Engineer: Which surface of the bacterial regulatory protein RecX does this antibody Fv cover?

Analyst: Helices rich in acidic side chains, plus neighbouring loops carrying arginines and a tryptophan. All structures and outcomes here are computed, not measured, and real binding may differ.

Engineer: The target is: MVNDVDKELSEKYCTRFGMISVEKGFISAEQVKEALSEQLDDNLANRPHRLIGRILLDRGWMTPQQIETVLNELFKRERTG

The starting Fv is: VH: QVQLVQSGAEVKKPGSSVKVSCKASGGSSKNDQFSWVRQAPGQGLEWMGWIVLNPSYTNYAQKFQGRVIITADESSNTAYMELNSLKSEDTAVYYCAKREPPTPPKKNPSNYQILEIWGQGTMVTVSS VL: DIVLTQTPLSLPVSLGDQASISCRSSQSLVRYYNQNYLHWYLQKPGQSPKLLIYKAKYRFSGVPDRFSGSGSGTDFTLKISRVEAEDLGVYFCSQSFDAPQITFGAGTKLELK

Backbone model:
């Protein structure tokens, strides 16, 4: 289960989350674009906001372990930047 | 070229459980997804849930939440669907189906929630 | 919950006829770039369902070009330009807009008069 700090990082840096996910070979660039577009469509339609990781899980495009791996990498990169 | 082969027909009494297997030919890949869909005699299709492999991650249709358990054996590339507390209304053909794997290199990613490959179906009859 | 309503439920035809099958969604299935999360399956007598059309309009591999899909948002149509005997069976629309959920229409039976 993704913890609250990891959720905040995913929300704040969703594009970088997507880029790292592609770099690690978990999903394609097209899947990232589709997930980000789905998030925007939901927001514009006043549907409940979902983190990109939740959308990827709901589509079955990433597993919880893959999400956690990407979040750990994202956290590491942001800490040094 | 992937084929899905399901276990044989079952006759069950009300209140019992059934577990249907679905073996995929060929190698497995990360994030393979198997769906289970049932069809009562003369009726339409009803999605029950899916499992993504490596490690397993499941989602269920609300109607079946609490009664269905979907599992997989990754080493044998086999998915299982167990339906508990059977009633006569559960008499149906149970299909497994899968999408193409979502991992790179590319397939059209927009296809990942479609059911491209279907098993032959397993008839489960629930009668007293 | 997204409900798909198919009409007609039964469509009697003669071989060579044009056939048209409708699927209406209780809510819009379109996202950016006009991507519609609506798909069509055919179940021939005694067989498992098979994918025909995905994303409203794209034919799956091996599907003859006499099949075409159209529509956007809430109203979708599957057309067969000239019905052949191998096209008989039950046609289902399906949606994947609100993943992880998948739902199906009730089906349209294409049958000989």
């Amino acid at each position: 289960m993704v913890n609250d700090v990891d959720k905040e990082l995913s929300e704040k840096y969703c594009t970088r989350f997507g880029m790292i996910s592609v770099e690690k070979g978990f999903i394609s660039a097209e899947q990232v674009k589709e997930a980000l577009s789905e998030q925007l469509d939901d927001n514009l339609a006043n549907r409940p906001h979902r983190l990109i990781g939740r959308i990827l899980l709901d589509r079955g495009w990433m597993t919880p372990q893959q999400i956690e791996t990407v979040l750990n990498e994202l956290f590491k990169r942001e800490r040094t930047g | 070229q992937v084929q899905l082969v399901q276990s044989g027909a079952e006759v069950k009494k009300p209140g019992s459980s059934v577990k249907v297997s679905c073996k995929a030919s060929g190698g497995s890949s990360k994030n393979d997804q198997f769906s289970w869909v049932r069809q009562a005699p003369g009726q339409g299709l009803e999605w029950m849930g899916w499992i993504v492999l490596n490690p397993s991650y499941t989602n269920y249709a609300q109607k079946f939440q609490g009664r269905v358990i979907i599992t997989a054996d990754e080493s044998s590339n086999t998915a299982y669907m167990e339906l508990n507390s059977l009633k006569s209304e559960d008499t149906a053909v149970y299909y497994c189906a899968k999408r193409e794997p979502p991992t790179p290199p590319k397939k059209n990613p927009s296809n990942y929630q479609i059911l491209e490959i279907w098993g032959q179906g397993t008839m489960v009859t629930v009668s007293s | 919950d997204i409900v798909l309503t198919q009409t007609p439920l039964s469509l009697p035809v003669s071989l060579g006829d044009q056939a048209s099958i409708s699927c209406r969604s209780s809510q819009s299935l379109v996202r950016y770039y006009n991507q519609n999360y609506l798909h069509w399956y055919l179940q021939k007598p005694g067989q498992s369902p098979k994918l025909l059309i995905y994303k409203a309009k794209y034919r799956f591999s091996g599907v003859p070009d006499r099949f075409s899909g159209s529509g956007s948002g809430t109203d979708f149509t599957l057309k067969i330009s000239r019905v052949e005997a191998e096209d008989l069976g039950v046609y289902f629309c399906s949606q994947s807009f609100d993943a992880p959920q998948i739902t199906f229409g009730a089906g349209t039976k294409l049958e000989l008069k």

Numbering is sequential along each chain, and heavy or light marks the binder's residues. Is heavy Y112W + light Y32R predicted to improve on the start?

Analyst: No, it is a step backward. Light R32 forms a salt bridge with target D41 but gives up packing on S37. In CDR-H3, heavy W112 keeps target W61 and trades Q31 for E34. Either substitution could be responsible.

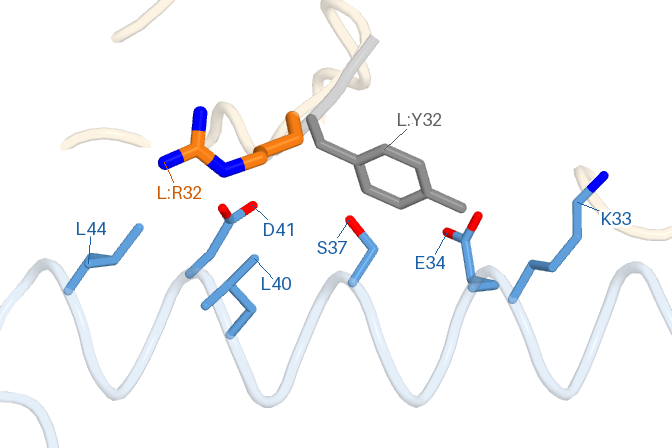
Light Y32R near target S37 and D41, with the old side chain gray, the new orange and target residues blue. Each close-up shows one of several predicted models, with close polar atoms joined by dashes; some don't hold up in repeat predictions, and the text doesn't count them.

Engineer: Heavy P55S + R99G + S110N + light S96G: good idea or bad?

Analyst: Bad; predicted binding drops sharply, with no reliable placement. In the incumbent, our best design so far, heavy R99 hydrogen-bonds to the backbone of target R59 and G60, which a glycine side chain cannot do. The other changes may matter too.

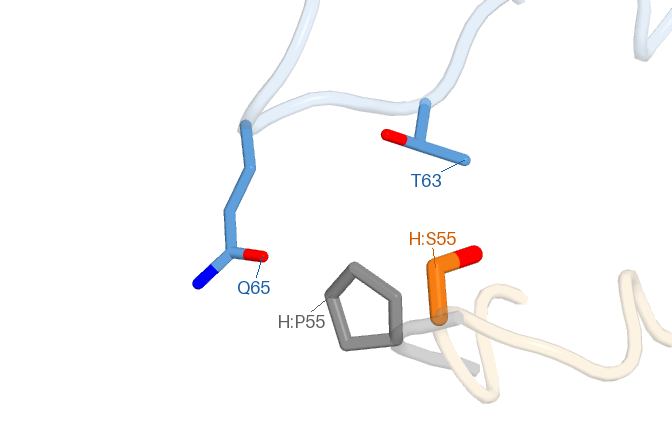
Heavy P55S, overlaid on the incumbent's pose, near target T63 and Q65.

Engineer: Evaluate light Y32W + F97S.

Analyst: Predicted affinity falls steeply, and the docking becomes uncertain. Light Y32 rests on target S37, and light F97 on target R47. Enlarging one ring while removing the other may spoil the fit.

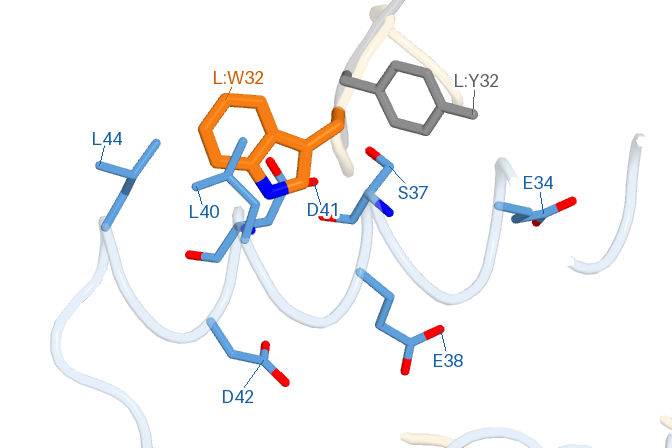
Light Y32W, overlaid on the incumbent's pose, near target S37 and D41.

Engineer: Is heavy R99K harmful or helpful?

Analyst: Roughly neutral in the prediction. Lysine keeps the charge but loses arginine's hydrogen bonds to target R59 and G60, only grazing W61. Target D41 gains a salt bridge with light R31, perhaps compensating, but loses its backbone bond from light Y32.

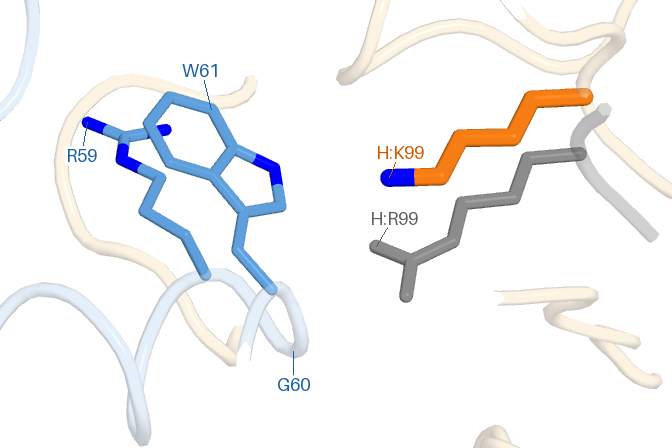
Heavy R99K beside target R59, G60 and W61.

Engineer: Is light Y32F + P100G an upgrade?

Analyst: No, a large predicted downgrade, without a trustworthy pose. Light Y32 loses its hydroxyl, and light P100, which lies against target D58, becomes a glycine that may loosen CDR-L3.

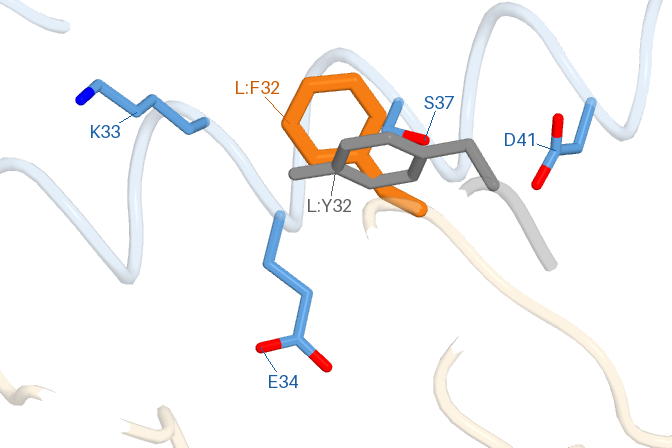
Light Y32F, overlaid on the incumbent's pose, near target S37 and D41.

Engineer: Does heavy V52M + N108G + Q113E + light Y33L improve on the incumbent?

Analyst: Yes, a predicted improvement, and all four carry forward. Heavy M52 in CDR-H2 reaches beyond target G60 to M62. Heavy E113 turns packing on target R59 into a salt bridge, despite the like-charged E34 nearby. Heavy G108 makes no lasting contact, and light L33 brushes target S37. Longer hydrophobic reach and charge pairing are plausible contributors, though neither is isolated.

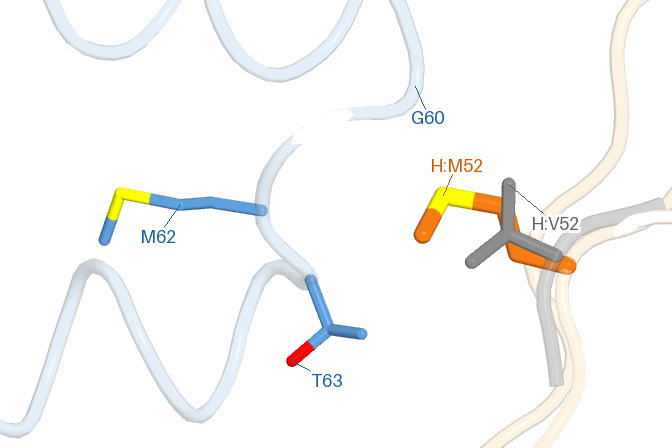
Heavy V52M beside target G60, M62 and T63.

Engineer: Heavy Y112D: good idea or bad?

Analyst: Bad; predicted binding drops. The tyrosine hydrogen-bonds to target S28 and lies against Q31 and W61. Aspartate offers just a hydrogen bond to Q31, probably poor compensation for the ring.

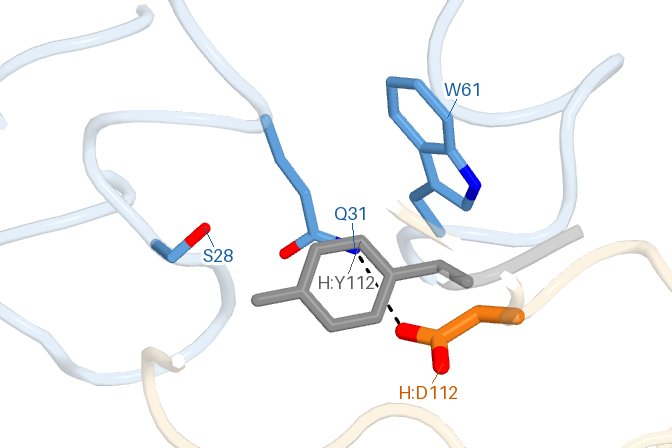
Heavy Y112D beside target S28, Q31 and W61.

Engineer: Evaluate heavy P55A.

Analyst: Predicted affinity increases, so alanine stays. This CDR-H2 position shifts its packing from target Q65 to T63. Removing proline's constraint may let the loop settle more comfortably.

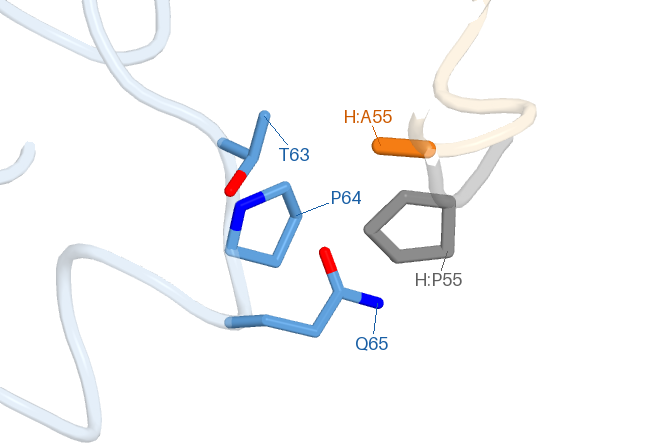
Heavy P55A beside target T63, P64 and Q65.

Engineer: Is heavy N31D + Y112N + light R31A + S96V harmful or helpful?

Analyst: Very harmful in the prediction, which finds no dependable arrangement. Alanine cannot replace light R31's salt bridges to target E38, D41 and D42. Heavy Y112's ring also goes, so the blame may be shared.

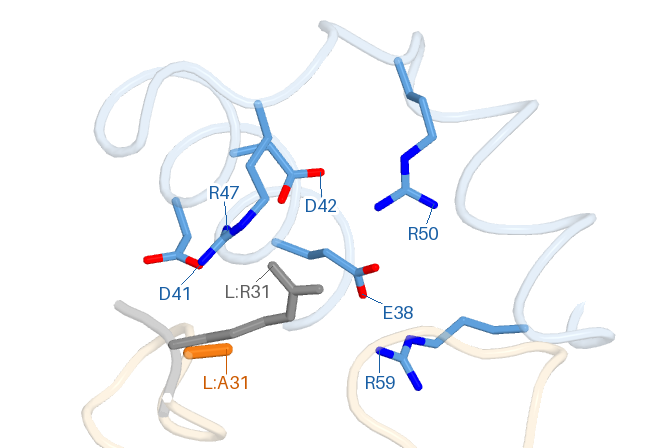
Light R31A, overlaid on the incumbent's pose, near target E38, D41 and D42.

Engineer: Is heavy R99K + N111P an upgrade?

Analyst: Yes, a predicted upgrade, and both are kept. Heavy K99 holds the backbone of target R59 but releases G60. Position 111 makes no steady contact before or after, yet heavy S110 now hydrogen-bonds to target E30, and heavy Y112 packs there too. Proline may shape CDR-H3 favorably, but the lysine was neutral only in an earlier background, so credit remains uncertain.

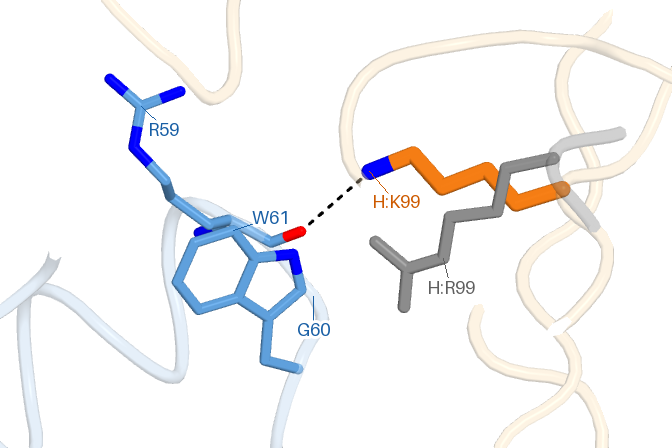
Heavy R99K beside target R59, G60 and W61.

Engineer: Does heavy K99H + light L33K + S96E + A99H improve on the incumbent?

Analyst: No, a large predicted step backward. Light K33 pairs with target E30, and light H99 bonds to the backbone of target D58. However, heavy 99, heavy Q33 and light 96 all lose hydrogen bonds to target R59, which may outweigh those gains.

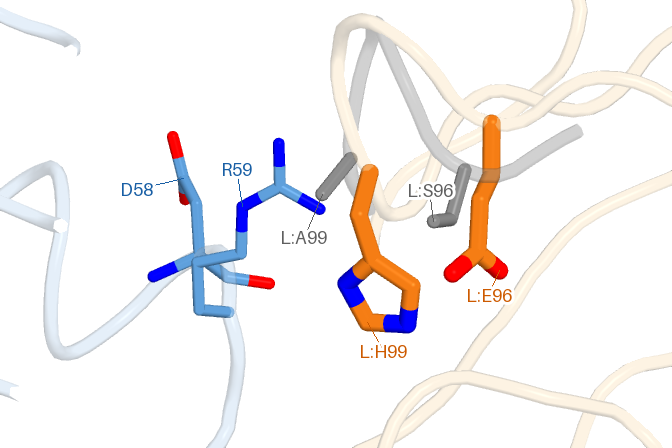
Light A99H and S96E beside target D58 and R59.

Engineer: Heavy K107P + light V30L: good idea or bad?

Analyst: Bad; predicted binding drops. Heavy 107 stays clear of the target, and light 30 still just skims target D41. Light Y32 slips from target D41 and L44 toward S37, suggesting an indirect effect on loop shape.

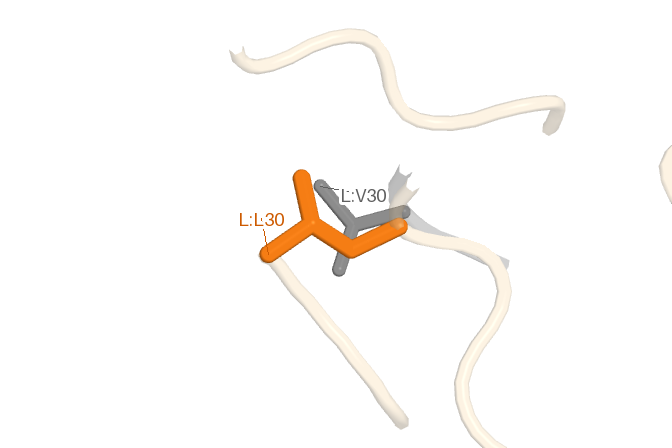
Light V30L, with no target residue close enough to be drawn.

Engineer: Evaluate heavy K30Y + N31P + Y57E + E113W.

Analyst: Predicted affinity decreases greatly, leaving the pose unresolved. The substitutions remove heavy N31's hydrogen-bonding groups facing target F26 and Q66, heavy Y57's ring against target L57 and P64, and heavy E113's charge opposite target R59. Any could matter.

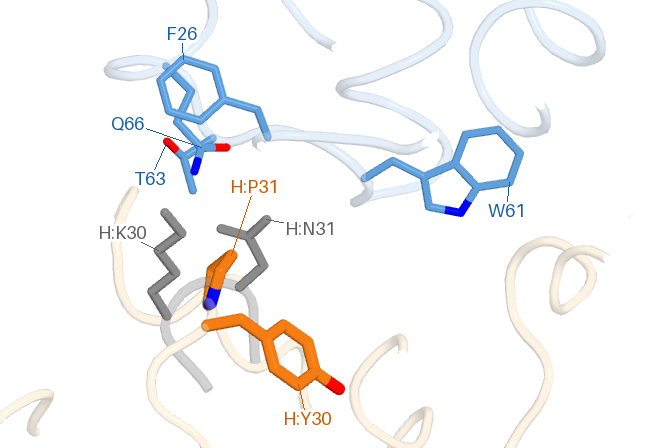
Heavy N31P and K30Y, overlaid on the incumbent's pose, near target F26 and Q66.

Engineer: Is heavy S110T + Y112L + light Y37I + F97P harmful or helpful?

Analyst: Strongly harmful as modelled, with no convincing complex. Aromatic rings vanish from heavy Y112, light Y37 and light F97, which cover target W61, R59 and R47 respectively. Aliphatic replacements may not supply those flat surfaces.

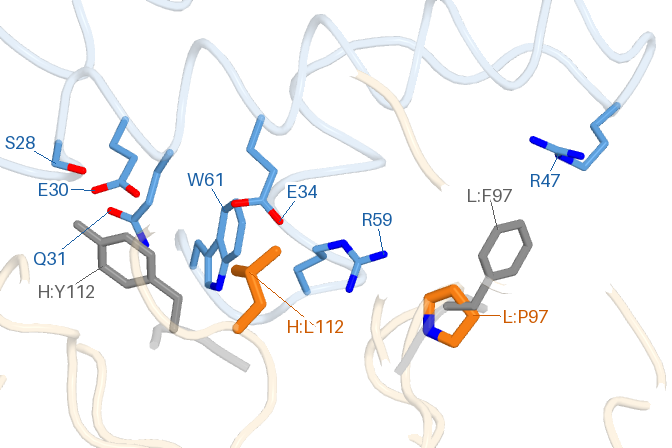
Heavy Y112L and light F97P, overlaid on the incumbent's pose, near target W61, R47 and R59.

Engineer: Is light R31Y + S96N an upgrade?

Analyst: No, a steep predicted downgrade, and placement is unreliable. Tyrosine cannot balance the acidic patch at target E38, D41 and D42. Asparagine could also disturb light 96's backbone bond to target R59.

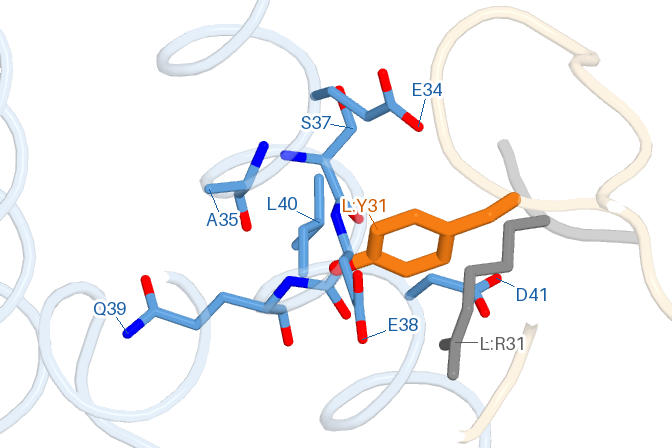
Light R31Y, overlaid on the incumbent's pose, near target E38 and D41.

Engineer: Does heavy Y112V + light Y37F + A99M + P100L improve on the incumbent?

Analyst: No, the mutant is predicted to be far worse and does not dock clearly. It loses heavy Y112's ring and the light Y37 hydroxyl facing target E34. The larger CDR-L3 side chains may also crowd target D58 and R59.

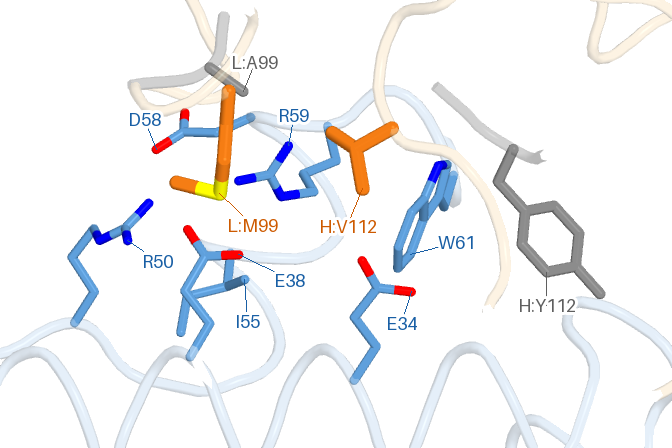
Heavy Y112V and light A99M, overlaid on the incumbent's pose, near target D58, R59 and W61.

Engineer: Light Q35N: good idea or bad?

Analyst: Neither, really; predicted binding holds steady, and the incumbent stays. Glutamine has no steady target contact, and the shorter amide only brushes target E34. Light Y32 loses touch with target L44 at no evident cost.

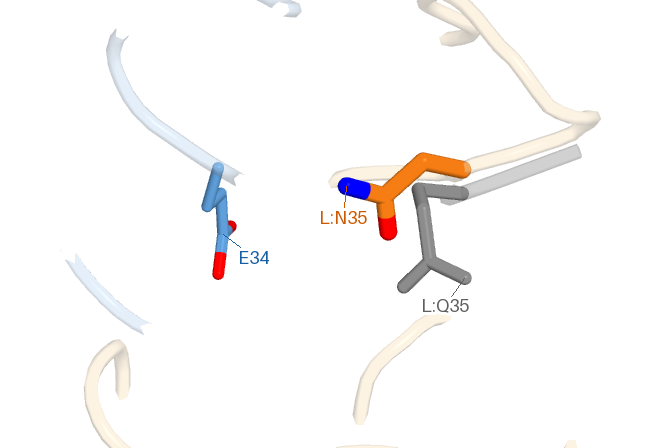
Light Q35N beside target E34.

Engineer: Evaluate heavy W50F + A55V + light Y32F + S96D.

Analyst: Predicted affinity decreases sharply, even though light D96 adds a salt bridge to target R59. Heavy F50 no longer reaches target G60, heavy V55 moves from target T63 to P64, and light F32 trades target L44 for S37. The lost packing may outweigh the new charge pair.

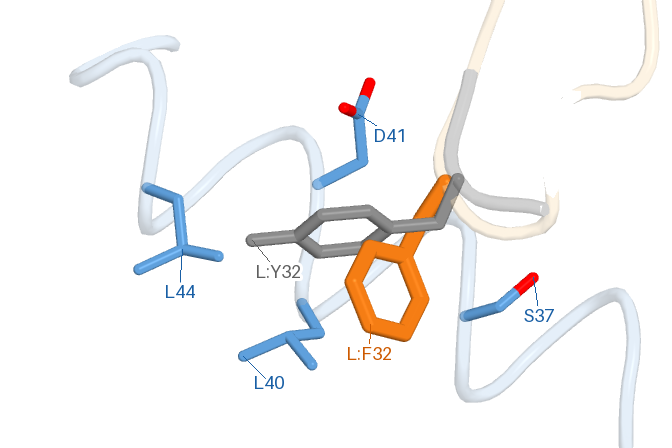
Light Y32F beside target S37, L40, D41 and L44.

Engineer: Which design is best overall?

Analyst: The one carrying heavy V52M + P55A + R99K + N108G + N111P + Q113E + light Y33L. It is predicted to bind far better than the start, with a confidently modelled interface.

Its sequence is: VH: QVQLVQSGAEVKKPGSSVKVSCKASGGSSKNDQFSWVRQAPGQGLEWMGWIMLNASYTNYAQKFQGRVIITADESSNTAYMELNSLKSEDTAVYYCAKKEPPTPPKKGPSPYEILEIWGQGTMVTVSS VL: DIVLTQTPLSLPVSLGDQASISCRSSQSLVRYLNQNYLHWYLQKPGQSPKLLIYKAKYRFSGVPDRFSGSGSGTDFTLKISRVEAEDLGVYFCSQSFDAPQITFGAGTKLELK

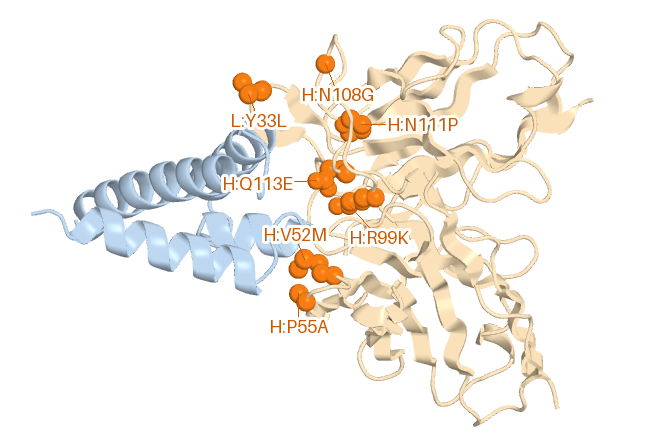
The whole final complex, with the target pale blue, the binder pale orange and side chains that differ from the start as orange spheres.

Engineer: What does this target want from a binder?

Analyst: The predictions favor surrounding target R59, with an acid at heavy 113, hydrogen bonds from heavy Q33, heavy K99 and the light 96 and 97 backbone, and packing from light Y37. The target's acidic stretch suits positive partners: light R31 for E38, D41 and D42, and light K55 for E34.

They also favor tyrosine at heavy 112 against target W61 and a small side chain at heavy 55 against target T63. The best design adds heavy W50 and M52 over target G60, light Y32 along the acidic helix, and hydrogen bonding from heavy N31 and S110 to target Q66 and E30.

Avoid stripping interface rings, removing light R31's charge, or sacrificing packing and backbone bonds for a new salt bridge. Most of those warnings come from combined substitutions, so the evidence for individual positions is strongest at heavy 55 and 112.